# A minibinder for a bacterial GIY-YIG nuclease family protein

A phenylalanine stands out from a loop of the target, a bacterial GIY-YIG nuclease family protein, and both helices of a 90-residue minibinder close around it. Arginines flank it, and a hydrophobic helix near the target's C-terminus completes the site. Every structure and every effect on binding here comes from computation, not experiment.

Target sequence: MDQNMLNIGGRHFYGPYSFDEWAPPAEGGIYAILTGTGLMLNSEELLYLGISRNFADGRIGRFHYAYRSWLANSEPRGNLYIAIYPMPYASELQLALEEEKLVKLINPLCNQLHSPVMRSLFR

Starting binder sequence: MRVRATAPNIEGLTEEVIEELVEFLEDVFRDAYEAESGESVSVTVRLTRDDDYLYFDYDVDSDDEDLIIEILEEIFGFLFPFEDVEIEVL

The predicted pose of the binder on its target:
Amino acid sequence: MDQNMLNIGGRHFYGPYSFDEWAPPAEGGIYAILTGTGLMLNSEELLYLGISRNFADGRIGRFHYAYRSWLANSEPRGNLYIAIYPMPYASELQLALEEEKLVKLINPLCNQLHSPVMRSLFR
Amino acid sequence: MRVRATAPNIEGLTEEVIEELVEFLEDVFRDAYEAESGESVSVTVRLTRDDDYLYFDYDVDSDDEDLIIEILEEIFGFLFPFEDVEIEVL
Repeated sequence: MDQNMLNIGGRHFYGPYSFDEWAPPAEGGIYAILTGTGLMLNSEELLYLGISRNFADGRIGRFHYAYRSWLANSEPRGNLYIAIYPMPYASELQLALEEEKLVKLINPLCNQLHSPVMRSLFR
Repeated sequence: MRVRATAPNIEGLTEEVIEELVEFLEDVFRDAYEAESGESVSVTVRLTRDDDYLYFDYDVDSDDEDLIIEILEEIFGFLFPFEDVEIEVL
């Protein structure tokens, strides 16, 4: 297992991985979208928190409703990373509750920029 | 060309959410069309609804029906809350 990990909201996320090159596992969990100028990322560069029922289902990409806001707030533009906290046995309700807890705790910019209803509709 | 995507109605679509949703749909269609064809396209999306259905009306300045349909099927296939989406040329 790759030892690259980040502490986000008291949880150890795997990553960061290059957004355009990462190999998503076929499992569900929480994901974080980050930006940065190098290999040293921290919670201050955290753009967005979301959940997925399956990281490998293609929904975390250019068709994501928040994708353009991630790009617009990346530094430099297009410098995006993803980190994941797999929860393979969590129900959809459990995932939503954990997402809400972390979003309230951290309040990432791109979660703020969009209606919470959009996040609920397009997980 | 005018094309309609019809989906079951859902709760929570305030005017503010609808404006954000429509802008998102216009942006992603435009980006997908340019990626597939290499050409720019003008697109507007209008959302209307009745008690049972949402109607996403696309007005696209292209005659490439097959490409437009393919892109719409791809986009709406990823939109989680919009199951059983039907696409028809108007």

Each design makes replacements in the template, the best binder so far. Residues belong to the binder unless marked as the target's.

## The helices facing target H114 and F63

The first design is E20M+F24S, both in helix 1. E20 hydrogen-bonds to target H114 and the backbone of target S115 and touches target M118, while F24 lies against target F63, H64, Y65 and F122. Checked in silico, the pair looks like a major downgrade. No reliable bound structure emerges. Methionine cannot reproduce the carboxylate's hydrogen bonds and serine cannot fill the ring's space, so either could be responsible.

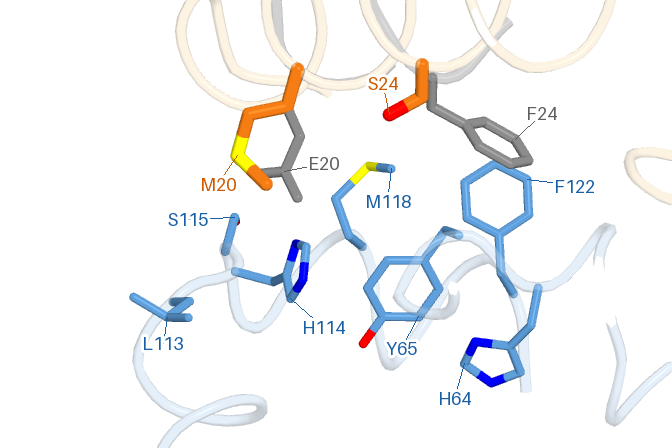
E20M+F24S laid onto the template's pose near target H64, Y65, H114, S115, M118 and F122, with old side chains gray, new ones orange and target residues blue. In every panel, a dashed line is a polar contact in that particular model; only those that persist from model to model count as bonds in the text.

Consider E20Q+F78M, which changes the same glutamate and a helix 2 ring that rests on target G58 and F63, its backbone bonding to target R59. It is predicted to hurt binding badly, and the binder's placement becomes uncertain. Glutamine keeps glutamate's shape without its charge, which may matter beside a histidine, though F78M could contribute.

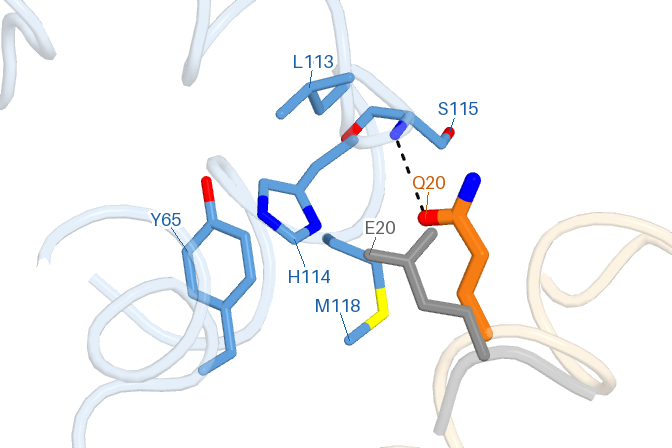
E20Q beside target Y65, H114, S115 and M118.

E20W+D27Y+I75V+G77Q spans both helices. Besides E20's bonds, it involves D27's salt bridge to target R68, I75's contact with target F63, and G77, which has no lasting contact. Computed affinity falls far below the template's, again without a dependable pose. Trading acids for bulky rings plausibly removes polar anchors, but the replacements cannot be separated.

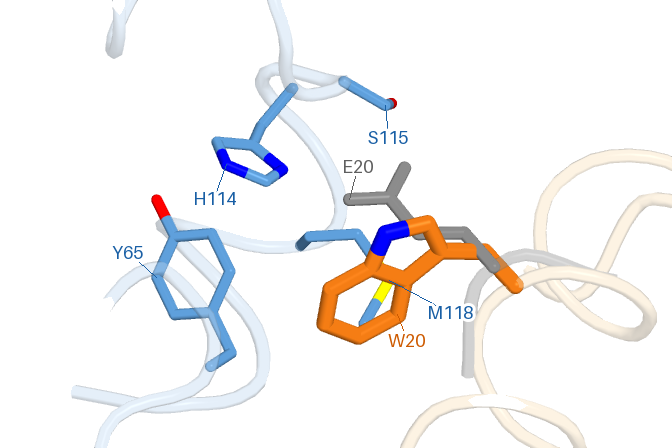
E20W near target Y65, H114, S115 and M118.

## The end of helix 2 and the following loop

As for F78E, which replaces only the ring over target G58 and F63, predicted binding is essentially unaffected. The glutamate just grazes target R59, while E74 leaves target F63, and L79 and F82 leave target F122. The contacts do not explain why this costs so little, but the ring appears dispensable.

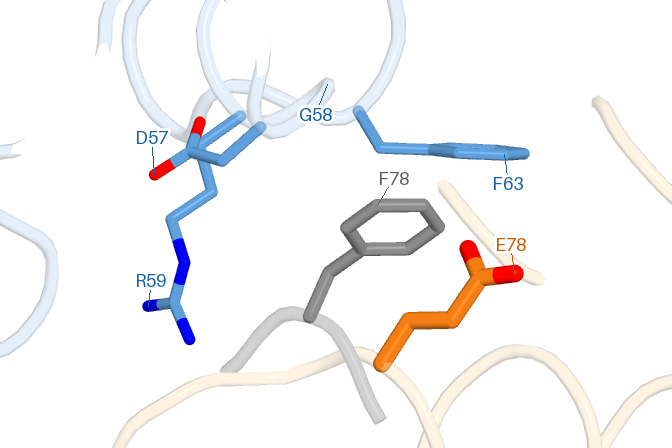
F78E near target D57, G58, R59 and F63.

F78Y+L79T changes that ring and the loop leucine that touches target F122. Against the template, it is modelled as roughly equivalent. Y78 still covers target G58 and F63, though without the backbone bond, and T79 still reaches target F122. Preserved packing probably accounts for the tie.

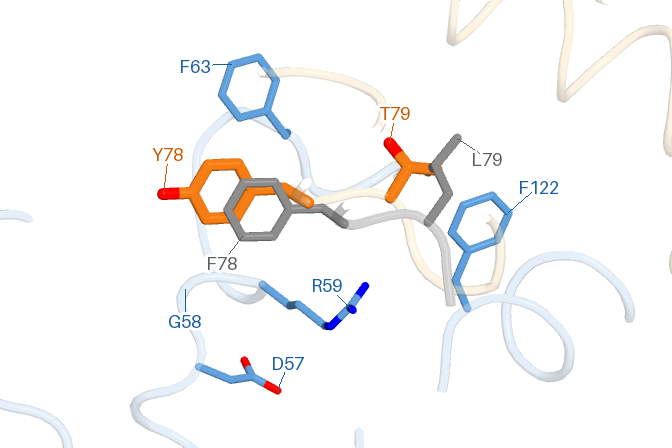
F78Y+L79T with target D57, G58, R59, F63 and F122.

L13Q+E20Q+D27N+L79I alters a leucine that brushes target L121, the acids at target H114 and R68, and the leucine on target F122. In silico it looks like a steep step down, with no trustworthy complex. Both acids become neutral amides, so lost charge is a reasonable suspect. E20Q recurs from an earlier failure, though again in company.

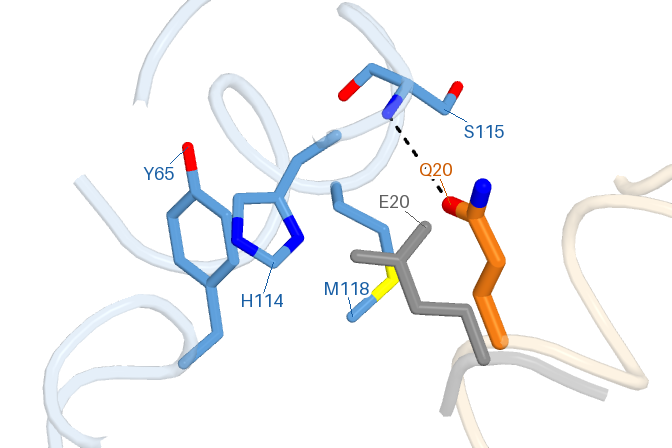
E20Q with target Y65, H114, S115 and M118 around it.

Take F24Y+F80R. F24 sits among target F63, H64, Y65 and F122, and F80, in the loop, leans on target R59. The pair is predicted to help binding and becomes the template. Y24 hydrogen-bonds to the backbone of target F63 and nestles against target Y65, M118 and F122. R80 forms a salt bridge with target D57 and bonds to the backbones of target L121 and R123. E83 also pairs with target R59, while L21 and F82 leave target F122. The new polar bonds seem to outweigh R80's closeness to the like charges of target R53 and R59, although neither replacement can take sole credit.

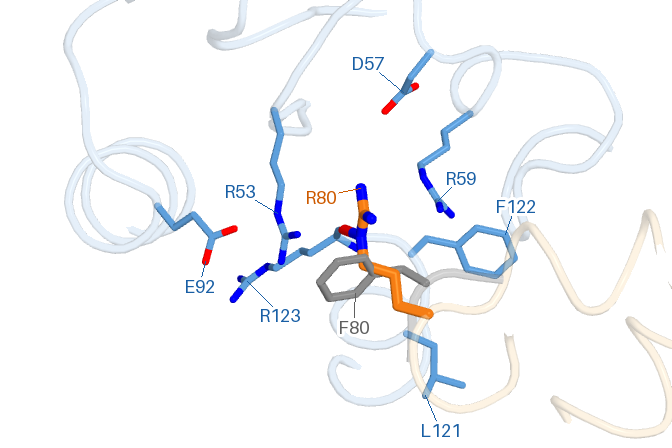
F80R among target R53, D57, R59, E92, L121, F122 and R123.

In E20R+L21F+E36L+P81Y, the outgoing residues are the glutamate at target H114, L21 on target M118, E36 in a salt bridge with target R62, and P81 on target L121. Predicted affinity drops sharply relative to the template, and no convincing pose is found. Charge reversal at position 20, a lost salt bridge and crowding by new rings are all possible causes.

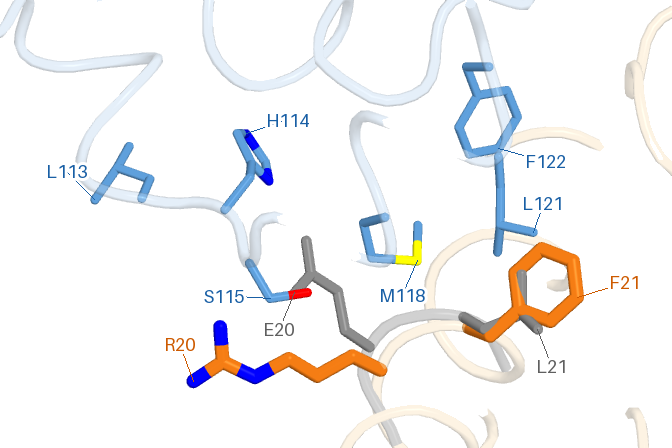
E20R+L21F near target L113, H114, S115, M118, L121 and F122.

With L79M, a lone replacement of the leucine against target F122, modelled binding improves, and this design is now the template. M79 keeps that contact and F78 gains one with the same ring, although E83 loses its salt bridge to target R59. A flexible, unbranched side chain may let the loop settle more closely around the target's phenylalanine.

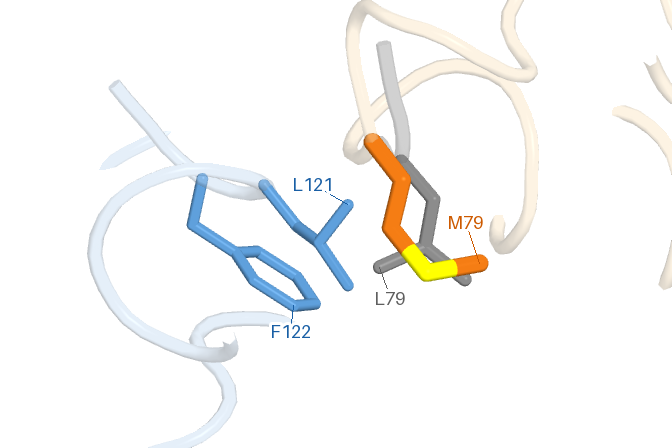
L79M beside target L121 and F122.

## Helix 1 and the arginine rim

L21F+D27E+D31N+E83F changes the leucine on target M118, D31's salt bridge to target R68, and D27 and E83, which now only skim target R68 and R59 respectively. The computed result is far worse than the template. F21 reaches target M118 and L121, E27 pairs with target R68 and F83 rests on target R59, but N31 holds no contact. I75 also leaves target F63, and R80 loses its bond to target R123. The lost D31 charge or a shift forced by the larger F21 may outweigh the new contacts.

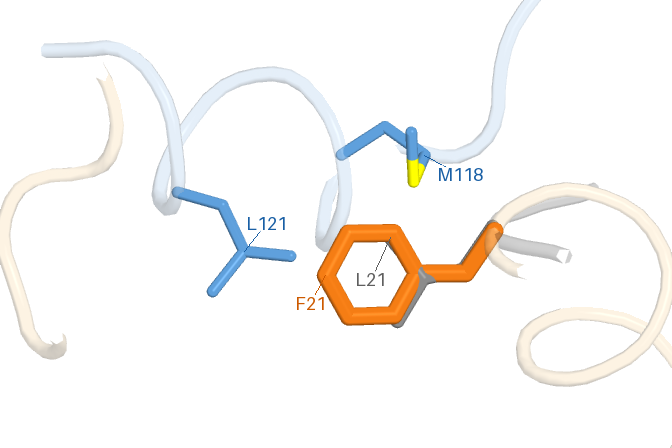
L21F next to target M118 and L121.

E20S+D31M+F78Y+F82H replaces the acids at target H114 and R68, the ring touching target G58, R59, F63 and F122, and F82 on target L121. Checked computationally, it looks like a severe downgrade. S20 and H82 make no persistent contact, M31 lies against target R62 and F63, and Y78 keeps only target R59. I10 and L21 gain hydrophobic contacts, while E74 and P81 lose theirs. Since F78Y was tolerated earlier, suspicion falls on the others, particularly a serine probably too short to reach target H114.

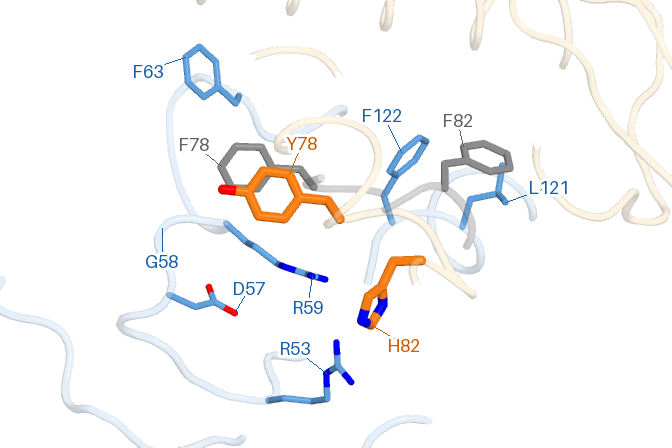
F78Y+F82H with target R53, D57, G58, R59, F63, L121 and F122.

Next is E20Y+D27E+E74M+E83A, involving the glutamate at target H114, E74 on target F63, and the faint contacts of D27 and E83 with target R68 and R59. It is expected to harm binding greatly, and the model cannot place the binder with confidence. Losing the carboxylate at position 20 fits the earlier pattern, though the overall loss of negative charge facing an arginine-rich site may also count.

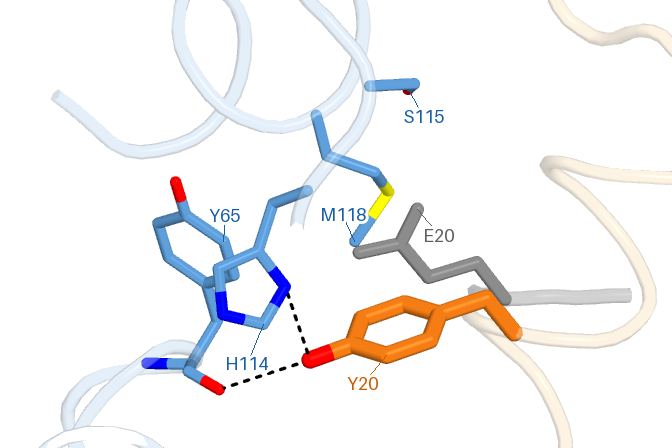
E20Y near target Y65, H114, S115 and M118.

## Around target F122 and F63

M79Q puts an amide in place of the methionine on target F122. Predicted affinity decreases relative to the template. Q79 still touches that ring and L21 regains it, but Y24 leaves target M118, F78 leaves target F63, and G77 loses a backbone bond to target R59. Threonine was tolerated here alongside F78Y, so polarity alone is an incomplete explanation; methionine may simply seat the neighbouring residues better.

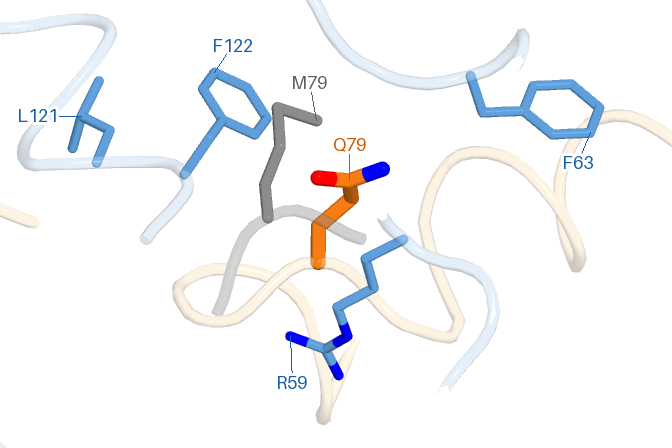
M79Q with target R59, F63, L121 and F122.

E74Q+F78N changes two residues that touch target F63, with F78 also meeting target G58, R59 and F122. Binding is computed to be about unchanged. Both amides still contact target F63, and N78 retains the backbone bond to target R59. E83 regains its salt bridge there, while R80 no longer lies against target R123. Neither the charge at 74 nor the ring at 78 seems necessary.

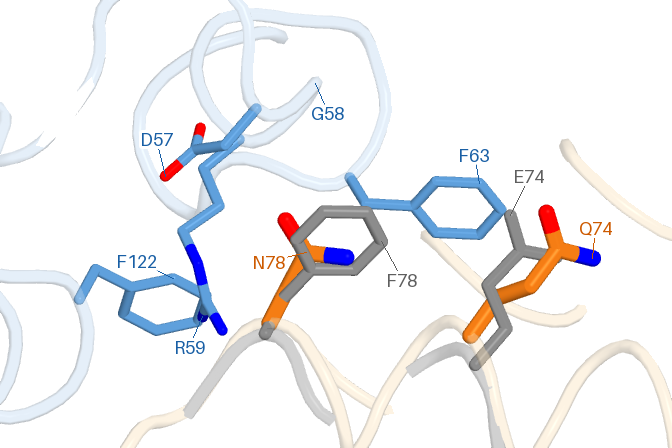
E74Q+F78N near target D57, G58, R59, F63 and F122.

V17I+E20P+A35S+E74Q involves V17 on target V117, E20 at target H114, A35 at the fringe of target R62, and E74 on target F63. The model rates it much worse than the template. I17 and Q74 keep their partners and S35 hydrogen-bonds to target R62, but P20 is disengaged and Y24 loses target M118. Proline is the likeliest cause, since it removes the glutamate's bonds and tends to distort a helix.

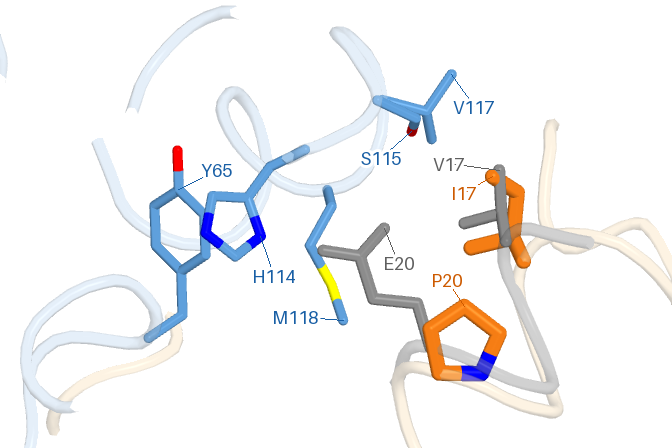
V17I+E20P beside target Y65, H114, S115, V117 and M118.

V28M lengthens a helix 1 valine that touches target F63 and R68. In silico it looks like a downgrade. M28 keeps target F63 but loses target R68, and M79's new contact with target L121 does not compensate. The space probably suits a compact side chain better.

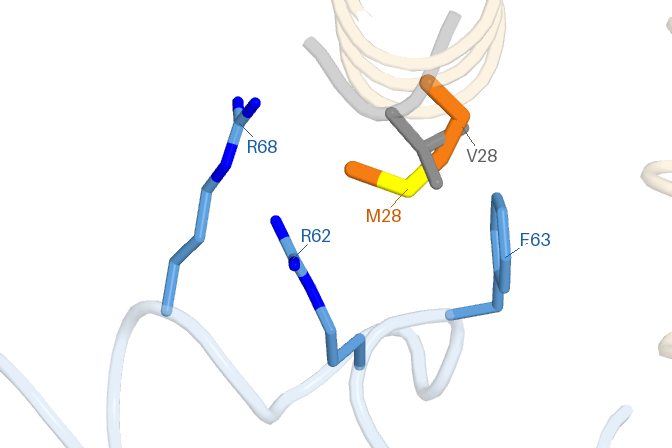
V28M with target R62, F63 and R68.

Now consider E36D+F78N, which shortens the acid paired with target R62 and removes the ring spanning target G58, R59, F63 and F122. It is predicted to make little difference to binding. D36 maintains the salt bridge, and N78 touches target F63 and F122 and keeps the backbone bond to target R59. E83 again pairs with target R59 as R80 slips off target R123. At position 36, either acid apparently has enough reach.

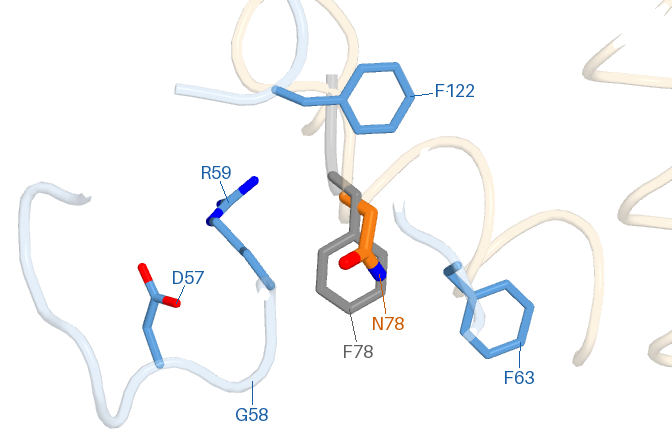
F78N near target D57, G58, R59, F63 and F122.

In Y24F+E74Q+G77K+F78N, the outgoing tyrosine bonds to the backbone of target F63 and touches target Y65, M118 and F122. E74 and F78 contact target F63, and the backbones of G77 and F78 bond to target R59. Computed affinity increases relative to the template, and the design is carried forward. F24 gives up the hydrogen bond but adds target H64 to its neighbours. Q74 stays on target F63, K77 keeps the backbone bond, and N78 touches target R59, F63 and F122. E83's salt bridge returns, and R80 packs less against target R123.

Because E74Q+F78N alone was neutral, the gain probably involves Y24F, G77K or both. Phenylalanine may fit its pocket better, and lysine may steady helix 2 more than glycine does. The dispensable hydroxyl also hints that R80 drove the earlier gain from F24Y+F80R.

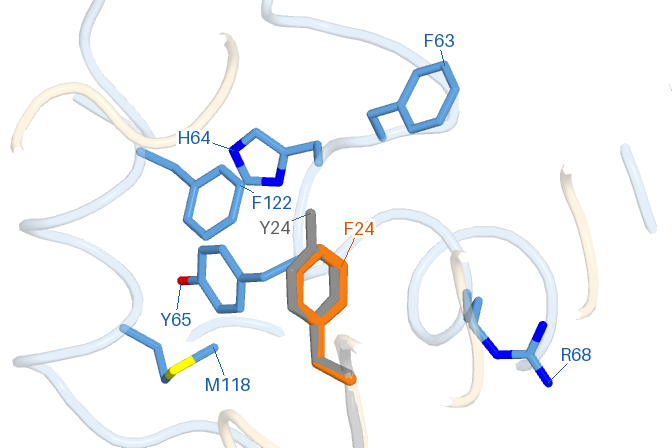
Y24F among target F63, H64, Y65, R68, M118 and F122.

## What the target wants

That last design is the best overall. It differs from the start by E74Q+G77K+F78N+L79M+F80R, has a confidently modelled interface, and is predicted to bind far better.

Final binder sequence: MRVRATAPNIEGLTEEVIEELVEFLEDVFRDAYEAESGESVSVTVRLTRDDDYLYFDYDVDSDDEDLIIEILEQIFKNMRPFEDVEIEVL

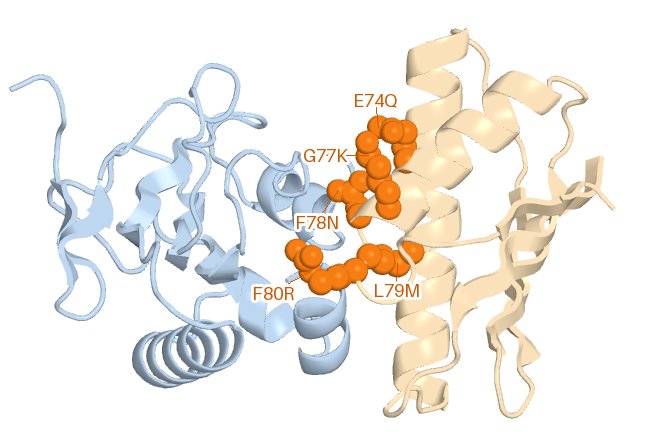
The final complex, with the target pale blue, the binder pale orange and side chains that differ from the start as orange spheres.

The predictions favor glutamate at position 20, bonded to target H114 and S115. Every design that replaces it fares far worse, although none changes it alone. They also favor a hydrophobic core: an aromatic ring at 24 between target Y65, M118 and F122, compact V28 with I75 against target F63, L21 on target M118, and methionine at 79 on target F122.

Around that core, the models favor arginine at 80, reaching target D57 and the C-terminal backbone, and acids facing the target's arginines: D27 and D31 at target R68, E36 or D36 at target R62, and E83 at target R59. The evidence for these comes from combined replacements and modelled contacts. Positions 74 and 78 accept neutral polar side chains, and lysine fits at 77 in the final combination.

The predictions argue against methionine at 28 and glutamine at 79 and, less directly, against shrinking the ring at 24, enlarging L21 or stripping the acids from helix 1.